The target is a winged helix-turn-helix transcriptional regulator from a Clostridiales bacterium.

Target sequence: MSDRKNKYGTNVLDKNEHIPQRQEGNAEPKMTPIRMINEVSRLFWEVAHERYPNDMMQNSYRLILIQLAIREGRSQLELAQSTHLKPPTISVTLQKMEADGLVVRYIDRDDMRTTRVYLTEKGRDFNRRVQSVIKAVDEIATSGMTEEETETLYKILSKIRQNLTEAKSQ

Starting minibinder: SSLDDFELSDEEVERVRKAVEALRKSGPEGVSEEDYEAMFKLLDSGDQDAQWTVYFFVYYIAGVPPQ

Predicted starting complex, target first:
């Protein structure tokens, strides 16, 4: 329902009125829903970085760490499959994570063709820090929202997700 | 510790278990039967960090209820 000043009460003028949405007491131009979602996502990670300014907060590290926290001793192949990271990315990422002291790799004694990946104590601690930051920023982002607002937001976002998922499968 | 705020009640653990069962039925790529078995073991461990790890995986990583 667009804003109108035509036949709706005294503020309704002679005809449908299209008001420019720029700088008529309003500070910002209107974003499409998808642009707003992308903006919120970018701000989320900026706030997370401010709380834990660590270059190791990259997506590939987070995906690998949680997989290993669920079940250690995954092969490098299993990690590539479960994270959906491209083979060069997973290989370089594991090398970096090992250099950063987050993981160690061992050849499987029962299958000498397989390298198994394990968390170090530093890797476990880093994973817990990352999880804590994500939870804290999520709570900040939703602060002041009522339960009704949160439920409505989830329903709206779920519709968008479903539409995009169906489009990708077709 | 800094993670003490992540303590799950018995009811919350059971809700996570149901979520893992639902995830298993939908069968998303990248989550194996060994992973589901590991998640149930973590939930049954009584260890708060282990249970929280599964909670985080289901809600923050796997994220979305099956369609």
């Amino acid at each position: 329902m667009s804003d109108r000043k035509n036949k709706y009460g005294t503020n309704v003028l002679d005809k449908n009125e299209h008001i420019p949405q720029r700088q008529e007491g309003n500070a910002e131009p209107k974003m499409t829903p998808i642009r707003m979602i992308n903006e919120v996502s970018r701000l989320f990670w900026e706030v997370a970085h401010e709380r834990y300014p660590n270059d190791m907060m990259q997506n590939s590290y987070r995906l690998i760490l949680i997989q290993l926290a669920i079940r250690e001793g995954r092969s490098q192949l299993e990690l590539a499959q479960s994270t959906h990271l491209k083979p060069p990315t997973i290989s370089v990422t594991l090398q970096k994570m090992e250099a950063d002291g987050l993981v160690v790799r061992y050849i499987d004694r029962d299958d000498m063709r397989t390298t198994r990946v394990y968390l170090t104590e530093k890797g476990r601690d880093f994973n817990r820090r990352v999880q804590s930051v994500i939870k804290a920023v999520d709570e900040i982002a939703t602060s002041g929202m009522t339960e009704e607002e949160t439920e409505t937001l989830y329903k709206i976002l779920s519709k968008i997700r479903q539409n995009l998922t169906e489009a990708k499968s077709q | 510790s800094s993670l003490d705020d992540f303590e799950l009640s018995d009811e919350e653990v059971e809700r996570v278990r149901k979520a893992v069962e639902a995830l298993r039925k939908s069968g998303p790529e990248g989550v194996s039967e060994e992973d589901y078995e590991a998640m149930f073991k973590l939930l049954d461990s009584g260890d708060q960090d282990a249970q929280w790890t599964v909670y985080f995986f289901v809600y923050y990583i796997a994220g979305v209820p099956p369609q």

All structures and outcomes here are computed predictions, with no measured affinities behind them.

## Design 1: G30N/T53F/V54I

The binder's Thr53, in helix 3, rests against the target's Ala69 and Ile70. Val54 grazes target Ile70, and Gly30, in a loop, brushes target Gln81 and Ser82. The model suggests that these edits leave affinity far lower than before, with no reliable placement of the binder. A phenyl ring may be too bulky at 53, though that edit isn't isolated. The starting design remains the running best.

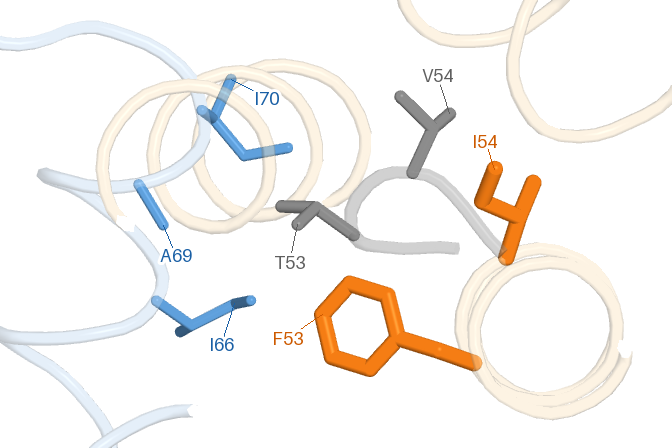
T53F/V54I overlaid on the earlier pose near target Ile66, Ala69 and Ile70, with old side chains gray, new ones orange and target residues blue. Throughout, dashed lines are the polar contacts of just the one model drawn; a bond that most other predictions lack is treated as absent in the text.

## Design 2: D49Y/F57L/Y60A

All three sit in binder helix 3: Asp49 skims the target's Arg128, Phe57 covers its Ile66 and Ile70, and Tyr60 meets its Ile134 and Asp138. The model expects binding to fall sharply and finds no convincing complex. Removing two rings plausibly leaves the target's isoleucines poorly covered.

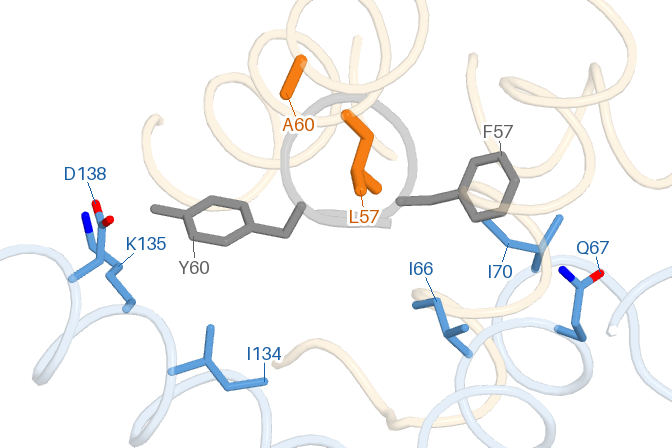
F57L/Y60A on the earlier pose, near target Ile66, Ile70, Ile134 and Asp138.

## Design 3: L3T/D35T/D49W

The binder's Leu3 leans on target Arg128, which Asp49 only skims. Asp35, in helix 2, forms salt bridges with target Arg71 and Arg74. Where these edits are made, predicted affinity slips. Trp49 lies against target Arg128 and Gln131, but Thr3 makes no lasting contact and Thr35 offers just a hydrogen bond to Arg71. The lost charge pairing may outweigh the new packing.

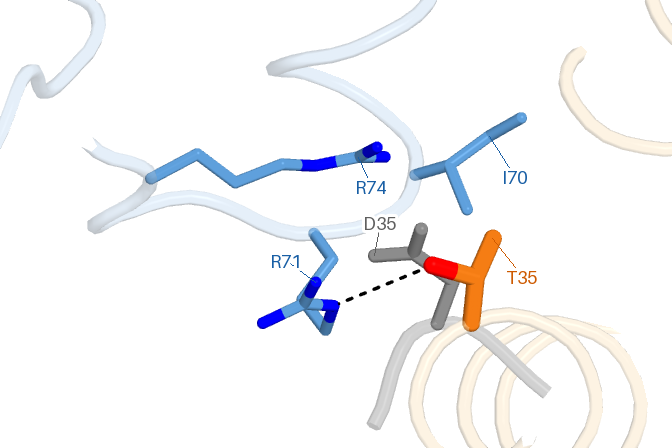
D35T beside target Ile70, Arg71 and Arg74.

## Design 4: I61E

The binder's Ile61, in helix 3, touches the target's Ile66. The predicted outcome, against the running best, is a large loss, with no dependable pose. Pressing a carboxylate against a hydrophobic side chain would cost it water and give little back, which likely explains this.

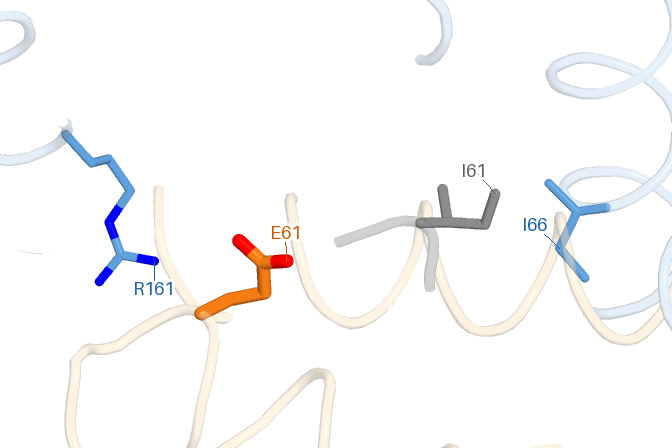
I61E on the earlier pose, near target Ile66 and Arg161.

## Design 5: D35R/I61T/V64L

The binder's Asp35 pairs with target Arg71 and Arg74, Ile61 meets target Ile66, and Val64, in a loop, has no regular partner. The model suggests this combination leaves affinity much lower, and it cannot settle on a complex. Arg35 would face two positive charges, while Thr61 offers less hydrophobic surface. Either could contribute.

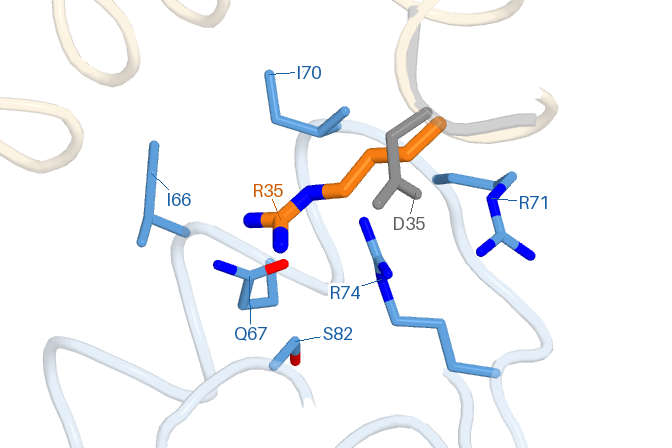
D35R on the earlier pose, near target Gln67, Ile70, Arg71 and Arg74.

## Design 6: V64Y

The binder's Val64 lies in the C-terminal loop without consistently touching the target. For V64Y, the model expects binding to drop steeply, and the pose becomes uncertain. The contacts don't explain this, although a large ring might disturb the loop's shape.

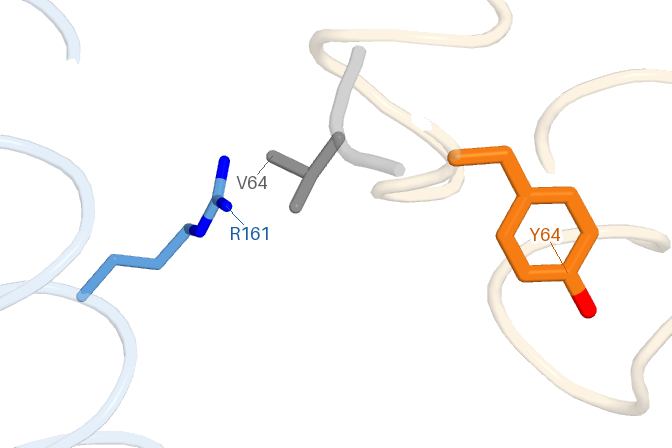
V64Y on the earlier pose, near target Arg161.

## Design 7: L3E/F6D/Q67K

In the binder's N-terminal loop, Leu3 rests on target Arg128, and Phe6 on target Ser132 and Lys135. The binder's terminal Gln67 has no stable contact. With these edits, predicted affinity plunges and no trustworthy pose emerges. Acids near arginine and lysine look sensible, but the loop may depend more on nonpolar packing along those side chains.

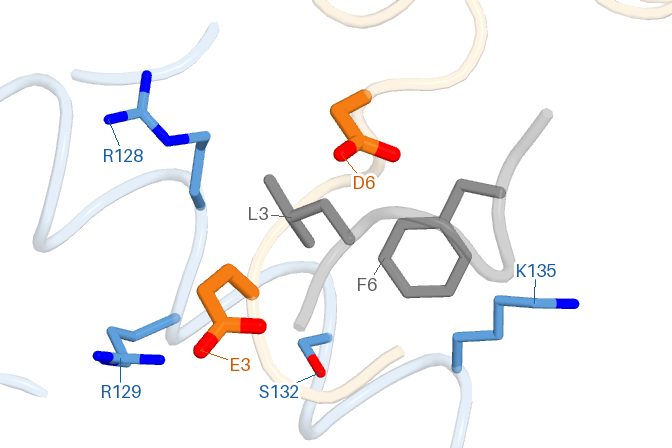
L3E/F6D on the earlier pose, near target Arg128, Ser132 and Lys135.

## Design 8: D35W/F57Y/P65Y

The binder's Asp35 bridges target Arg71 and Arg74, Phe57 covers target Ile66 and Ile70, and Pro65, in the tail, sits against target Tyr154. Compared with the running best, the predicted result is a loss.

Trp35 spreads across the target's Gln67, Ile70, Arg71 and Arg74, and Tyr57 keeps both isoleucines. Tyr65 reaches target Thr150, Glu151 and Tyr154, hydrogen bonding to the Glu151 backbone. However, Asp35's salt bridges are gone and binder Glu34 no longer packs against Arg71. Broader contact may not make up for matched charges.

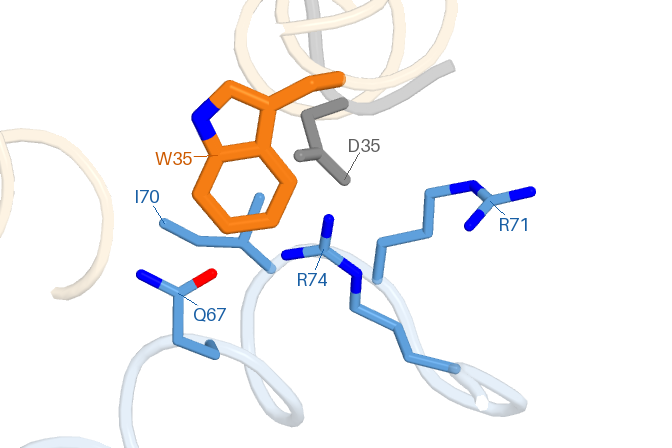
D35W against target Gln67, Ile70, Arg71 and Arg74.

## Design 9: G30L

The binder's Gly30 just brushes the target's Gln81 and Ser82. The model suggests that G30L leaves affinity about where it was. Leu30 finds no consistent partner, so its extra bulk probably has little to act on. The edit isn't kept.

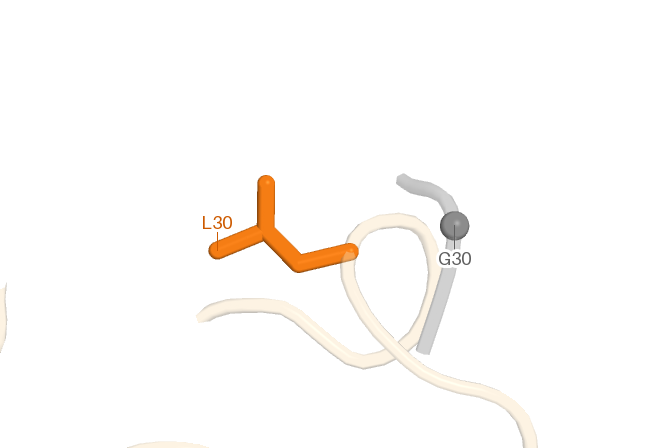
G30L with the old binder overlaid on the new pose and no target residue near enough to draw.

## Design 10: I61Y

This edit replaces the binder's Ile61, which contacts target Ile66. The model expects binding to fall a long way and cannot place the binder reliably. Tyrosine is largely hydrophobic, but also long and flat. Taken with the glutamate and threonine variants, this suggests the site favors a compact nonpolar side chain.

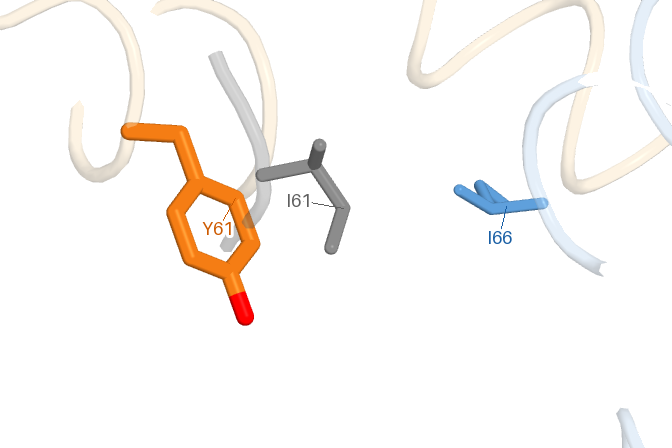
I61Y on the earlier pose, beside target Ile66.

## Design 11: V54I

The binder's Val54 grazes target Ile70. Where V54I is made alone, predicted affinity is essentially preserved. Ile54 still only grazes Ile70. Elsewhere, binder Phe6 picks up target Ala136 and binder Ile61 picks up target Leu63, while binder Met39 loses Ile70. The edit isn't kept, but it suggests that design 1's loss involved its other edits.

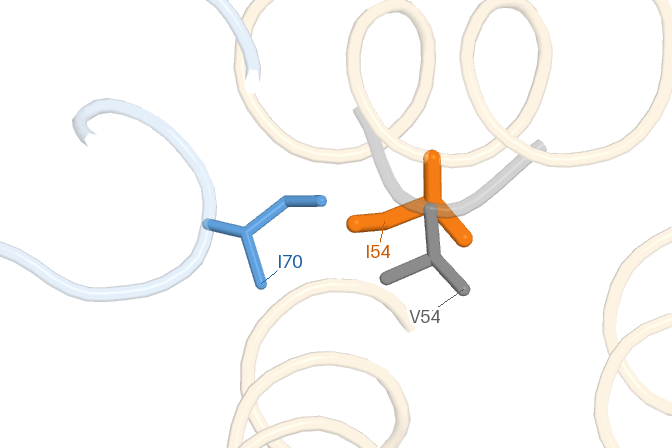
V54I beside target Ile70.

## Design 12: L42M

The binder's Leu42, in helix 2, lies against the target's Ile70. Relative to the running best, the predicted outcome is a wash. Met42 makes the same contact, so a flexible hydrophobe of similar size seems to serve equally well. Leu42 stays.

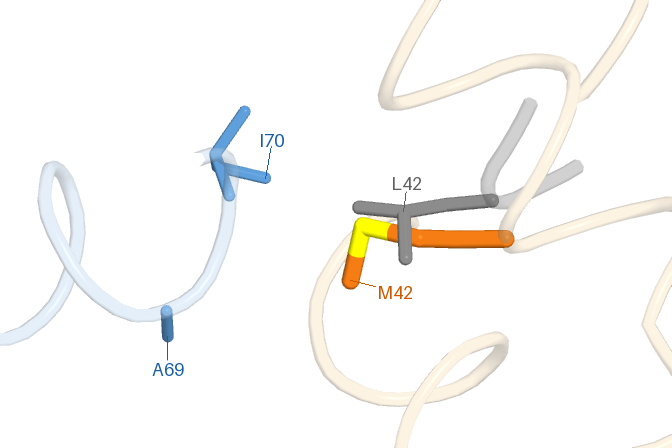
L42M near target Ala69 and Ile70.

## Design 13: T53N

The binder's Thr53 rests on target Ala69 and Ile70. The model suggests that T53N leaves affinity higher than before. Asn53 sits against the target's Ile66 and Ala69 and hydrogen bonds to its Asn127 and Gln131. This spot borders both nonpolar and polar surface, and a small amide that can donate and accept hydrogen bonds probably suits that boundary. This becomes the running best, and T53N carries forward.

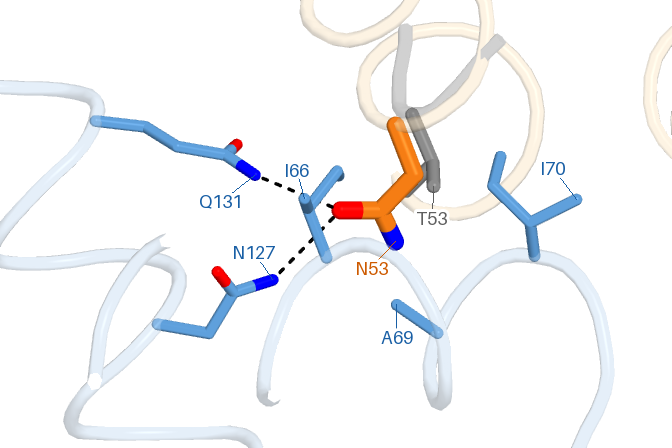
T53N among target Ile66, Ala69, Ile70, Asn127 and Gln131.

## Design 14: A38I/V54Y/Y60K

The binder's Ala38, in helix 2, nestles against target Ile70 and Arg71, while Val54 grazes Ile70. Tyr60 touches target Ile134 and, in this running best, hydrogen bonds to target Asp138. The model expects binding to fall heavily, with no credible pose. Lys60 could in principle pair with Asp138, but it gives up the ring, and the larger residues at 38 and 54 may crowd Ile70.

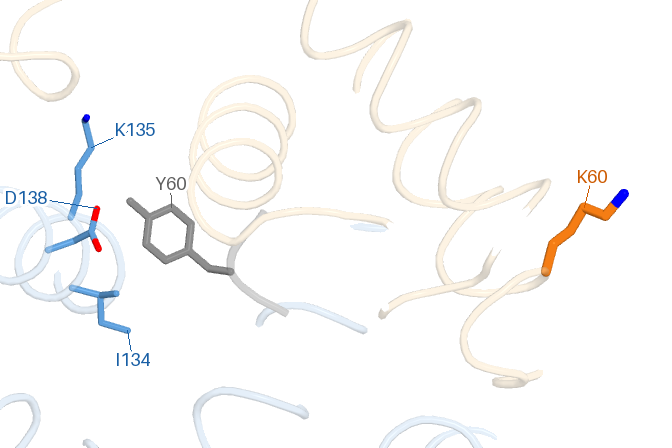
Y60K on the earlier pose, near target Ile134, Lys135 and Asp138.

## Design 15: F6L/G30T/F56T

The binder's Phe56, in helix 3, spans target Ile66, Gln131 and Ile134. Phe6 lies on target Ser132 and Lys135, and Gly30 brushes target Gln81 and Ser82. With these edits, predicted affinity drops drastically and the placement is unresolved. Threonine is probably too short to fill Phe56's space, though the other edits may share the cost.

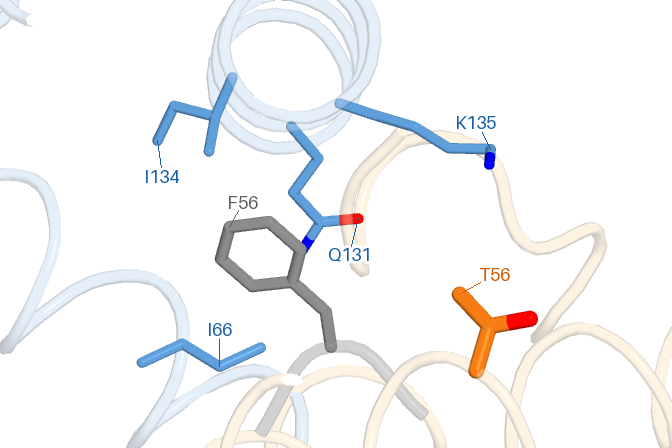
F56T on the earlier pose, near target Ile66, Gln131 and Ile134.

## Design 16: E34K/F56Y/F57Y

The binder's Glu34, in helix 2, packs and forms a salt bridge with target Arg71, but also sits near target Glu78. Phe56 meets target Ile66, Gln131 and Ile134, and Phe57 meets target Ile66 and Ile70. Against the running best, the predicted outcome is a gain.

Both tyrosines keep their predecessors' contacts. Lys34 still packs against Arg71, trading the salt bridge and the repulsion from Glu78 for a like charge beside Arg71. Binder Glu29 also recovers a backbone hydrogen bond to target His84 that the starting design had. The contacts don't clearly explain the gain, and no single edit can take credit. All three carry into the new running best.

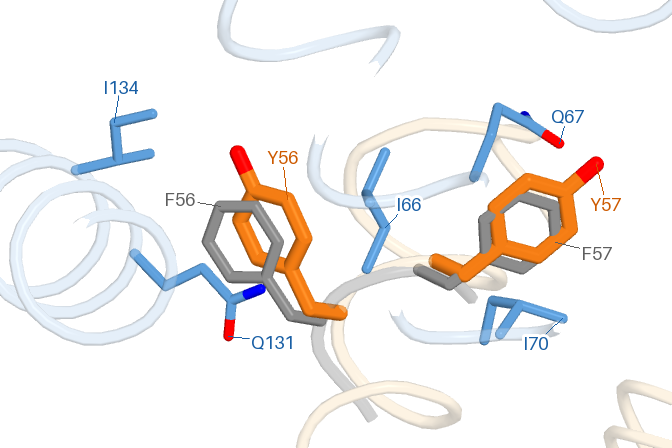
F56Y/F57Y against target Ile66, Ile70, Gln131 and Ile134.

## Design 17: M39L/W52K/Y60M

The binder's Met39 touches target Ile70, and Tyr60 touches target Ile134. Trp52, in helix 3, hydrogen bonds to target Gln131 and lies along target Lys135. The model suggests these edits leave affinity far lower. Leu39 holds its contact, but Lys52 only grazes Gln131 and Met60 only grazes Ile134. Flexible chains seem to be poor substitutes for these broad rings.

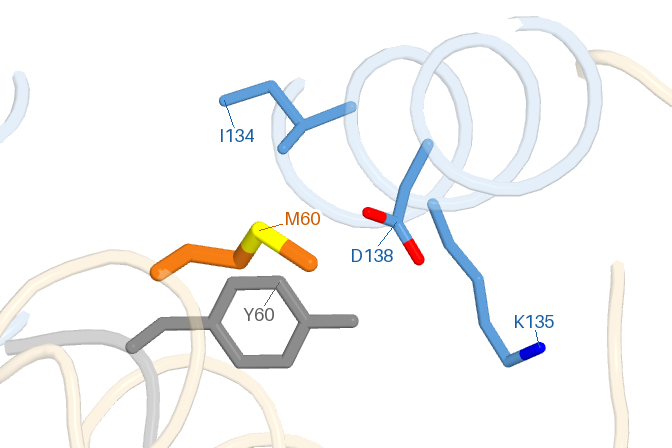
Y60M near target Ile134, Lys135 and Asp138.

## Design 18: L3M/G30N/W52Q

The binder's Leu3 now just skims target Ser132, Gly30 brushes target Gln81 and Ser82, and Trp52 engages target Gln131 and Lys135. The model expects binding to fall steeply and offers no reliable complex. Losing Trp52 is the likeliest cause, since glutamine can hydrogen bond but lacks the indole's packing surface. Still, G30N was also in design 1 and can't be excluded.

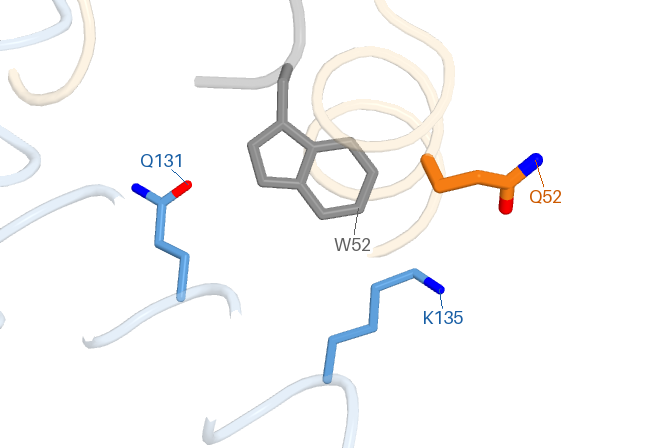
W52Q on the earlier pose, near target Gln131 and Lys135.

## Design 19: D49R

In the running best, the binder's Asp49 forms a salt bridge with target Arg128. Where D49R is made, predicted affinity plummets and the model loses confidence in the pose. The reversal probably turns attraction into repulsion. Neutral Trp49 still allowed a pose in design 3, so positive charge may matter more than size here.

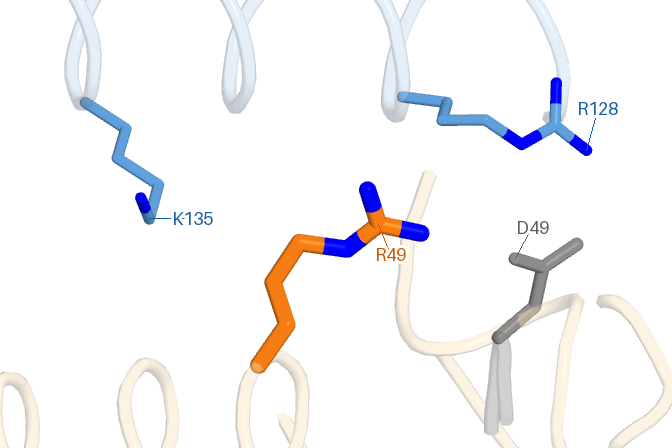
D49R on the earlier pose, near target Arg128 and Lys135.

## What the target wants

The best overall is design 16, which differs from the start by E34K/T53N/F56Y/F57Y. It has a confidently modelled interface and is predicted to bind far better than the starting design.

Final sequence: SSLDDFELSDEEVERVRKAVEALRKSGPEGVSEKDYEAMFKLLDSGDQDAQWNVYYYVYYIAGVPPQ

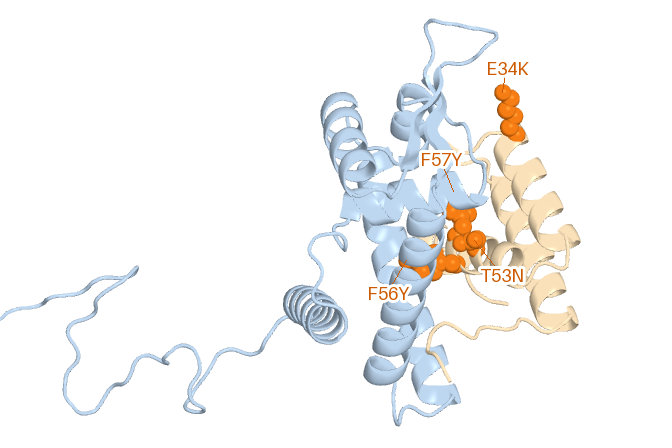
The whole final complex, with the target pale blue, the binder pale orange and side chains that differ from the start as orange spheres.

The predictions favor a binder whose helix 3 covers the target's Ile66, Ile70 and Ile134, with aromatic rings at 56, 57 and 60 and isoleucine at 61. Binder Ala38, Met39 and Leu42 complete the packing around Ile70. At the polar border, they favor asparagine at 53 for the target's Asn127 and Gln131, and tryptophan at 52 for its Gln131 and Lys135.

They also favor aspartate at binder position 35, facing target Arg71 and Arg74, and at 49, facing target Arg128. In the binder's loops, Phe6 rests on target Lys135, Glu29 meets target His84, and Pro65 and Pro66 lie against target Tyr154. Leucine at 30, methionine at 42 and isoleucine at 54 make little predicted difference.

The clearest things to avoid, each modelled alone, are glutamate or tyrosine at 61, tyrosine at 64 and arginine at 49. On the weaker evidence of combined edits, the predictions also disfavor removing the acid at 35, putting a bulky ring at 53, or giving up the rings at 6, 52, 56, 57 and 60.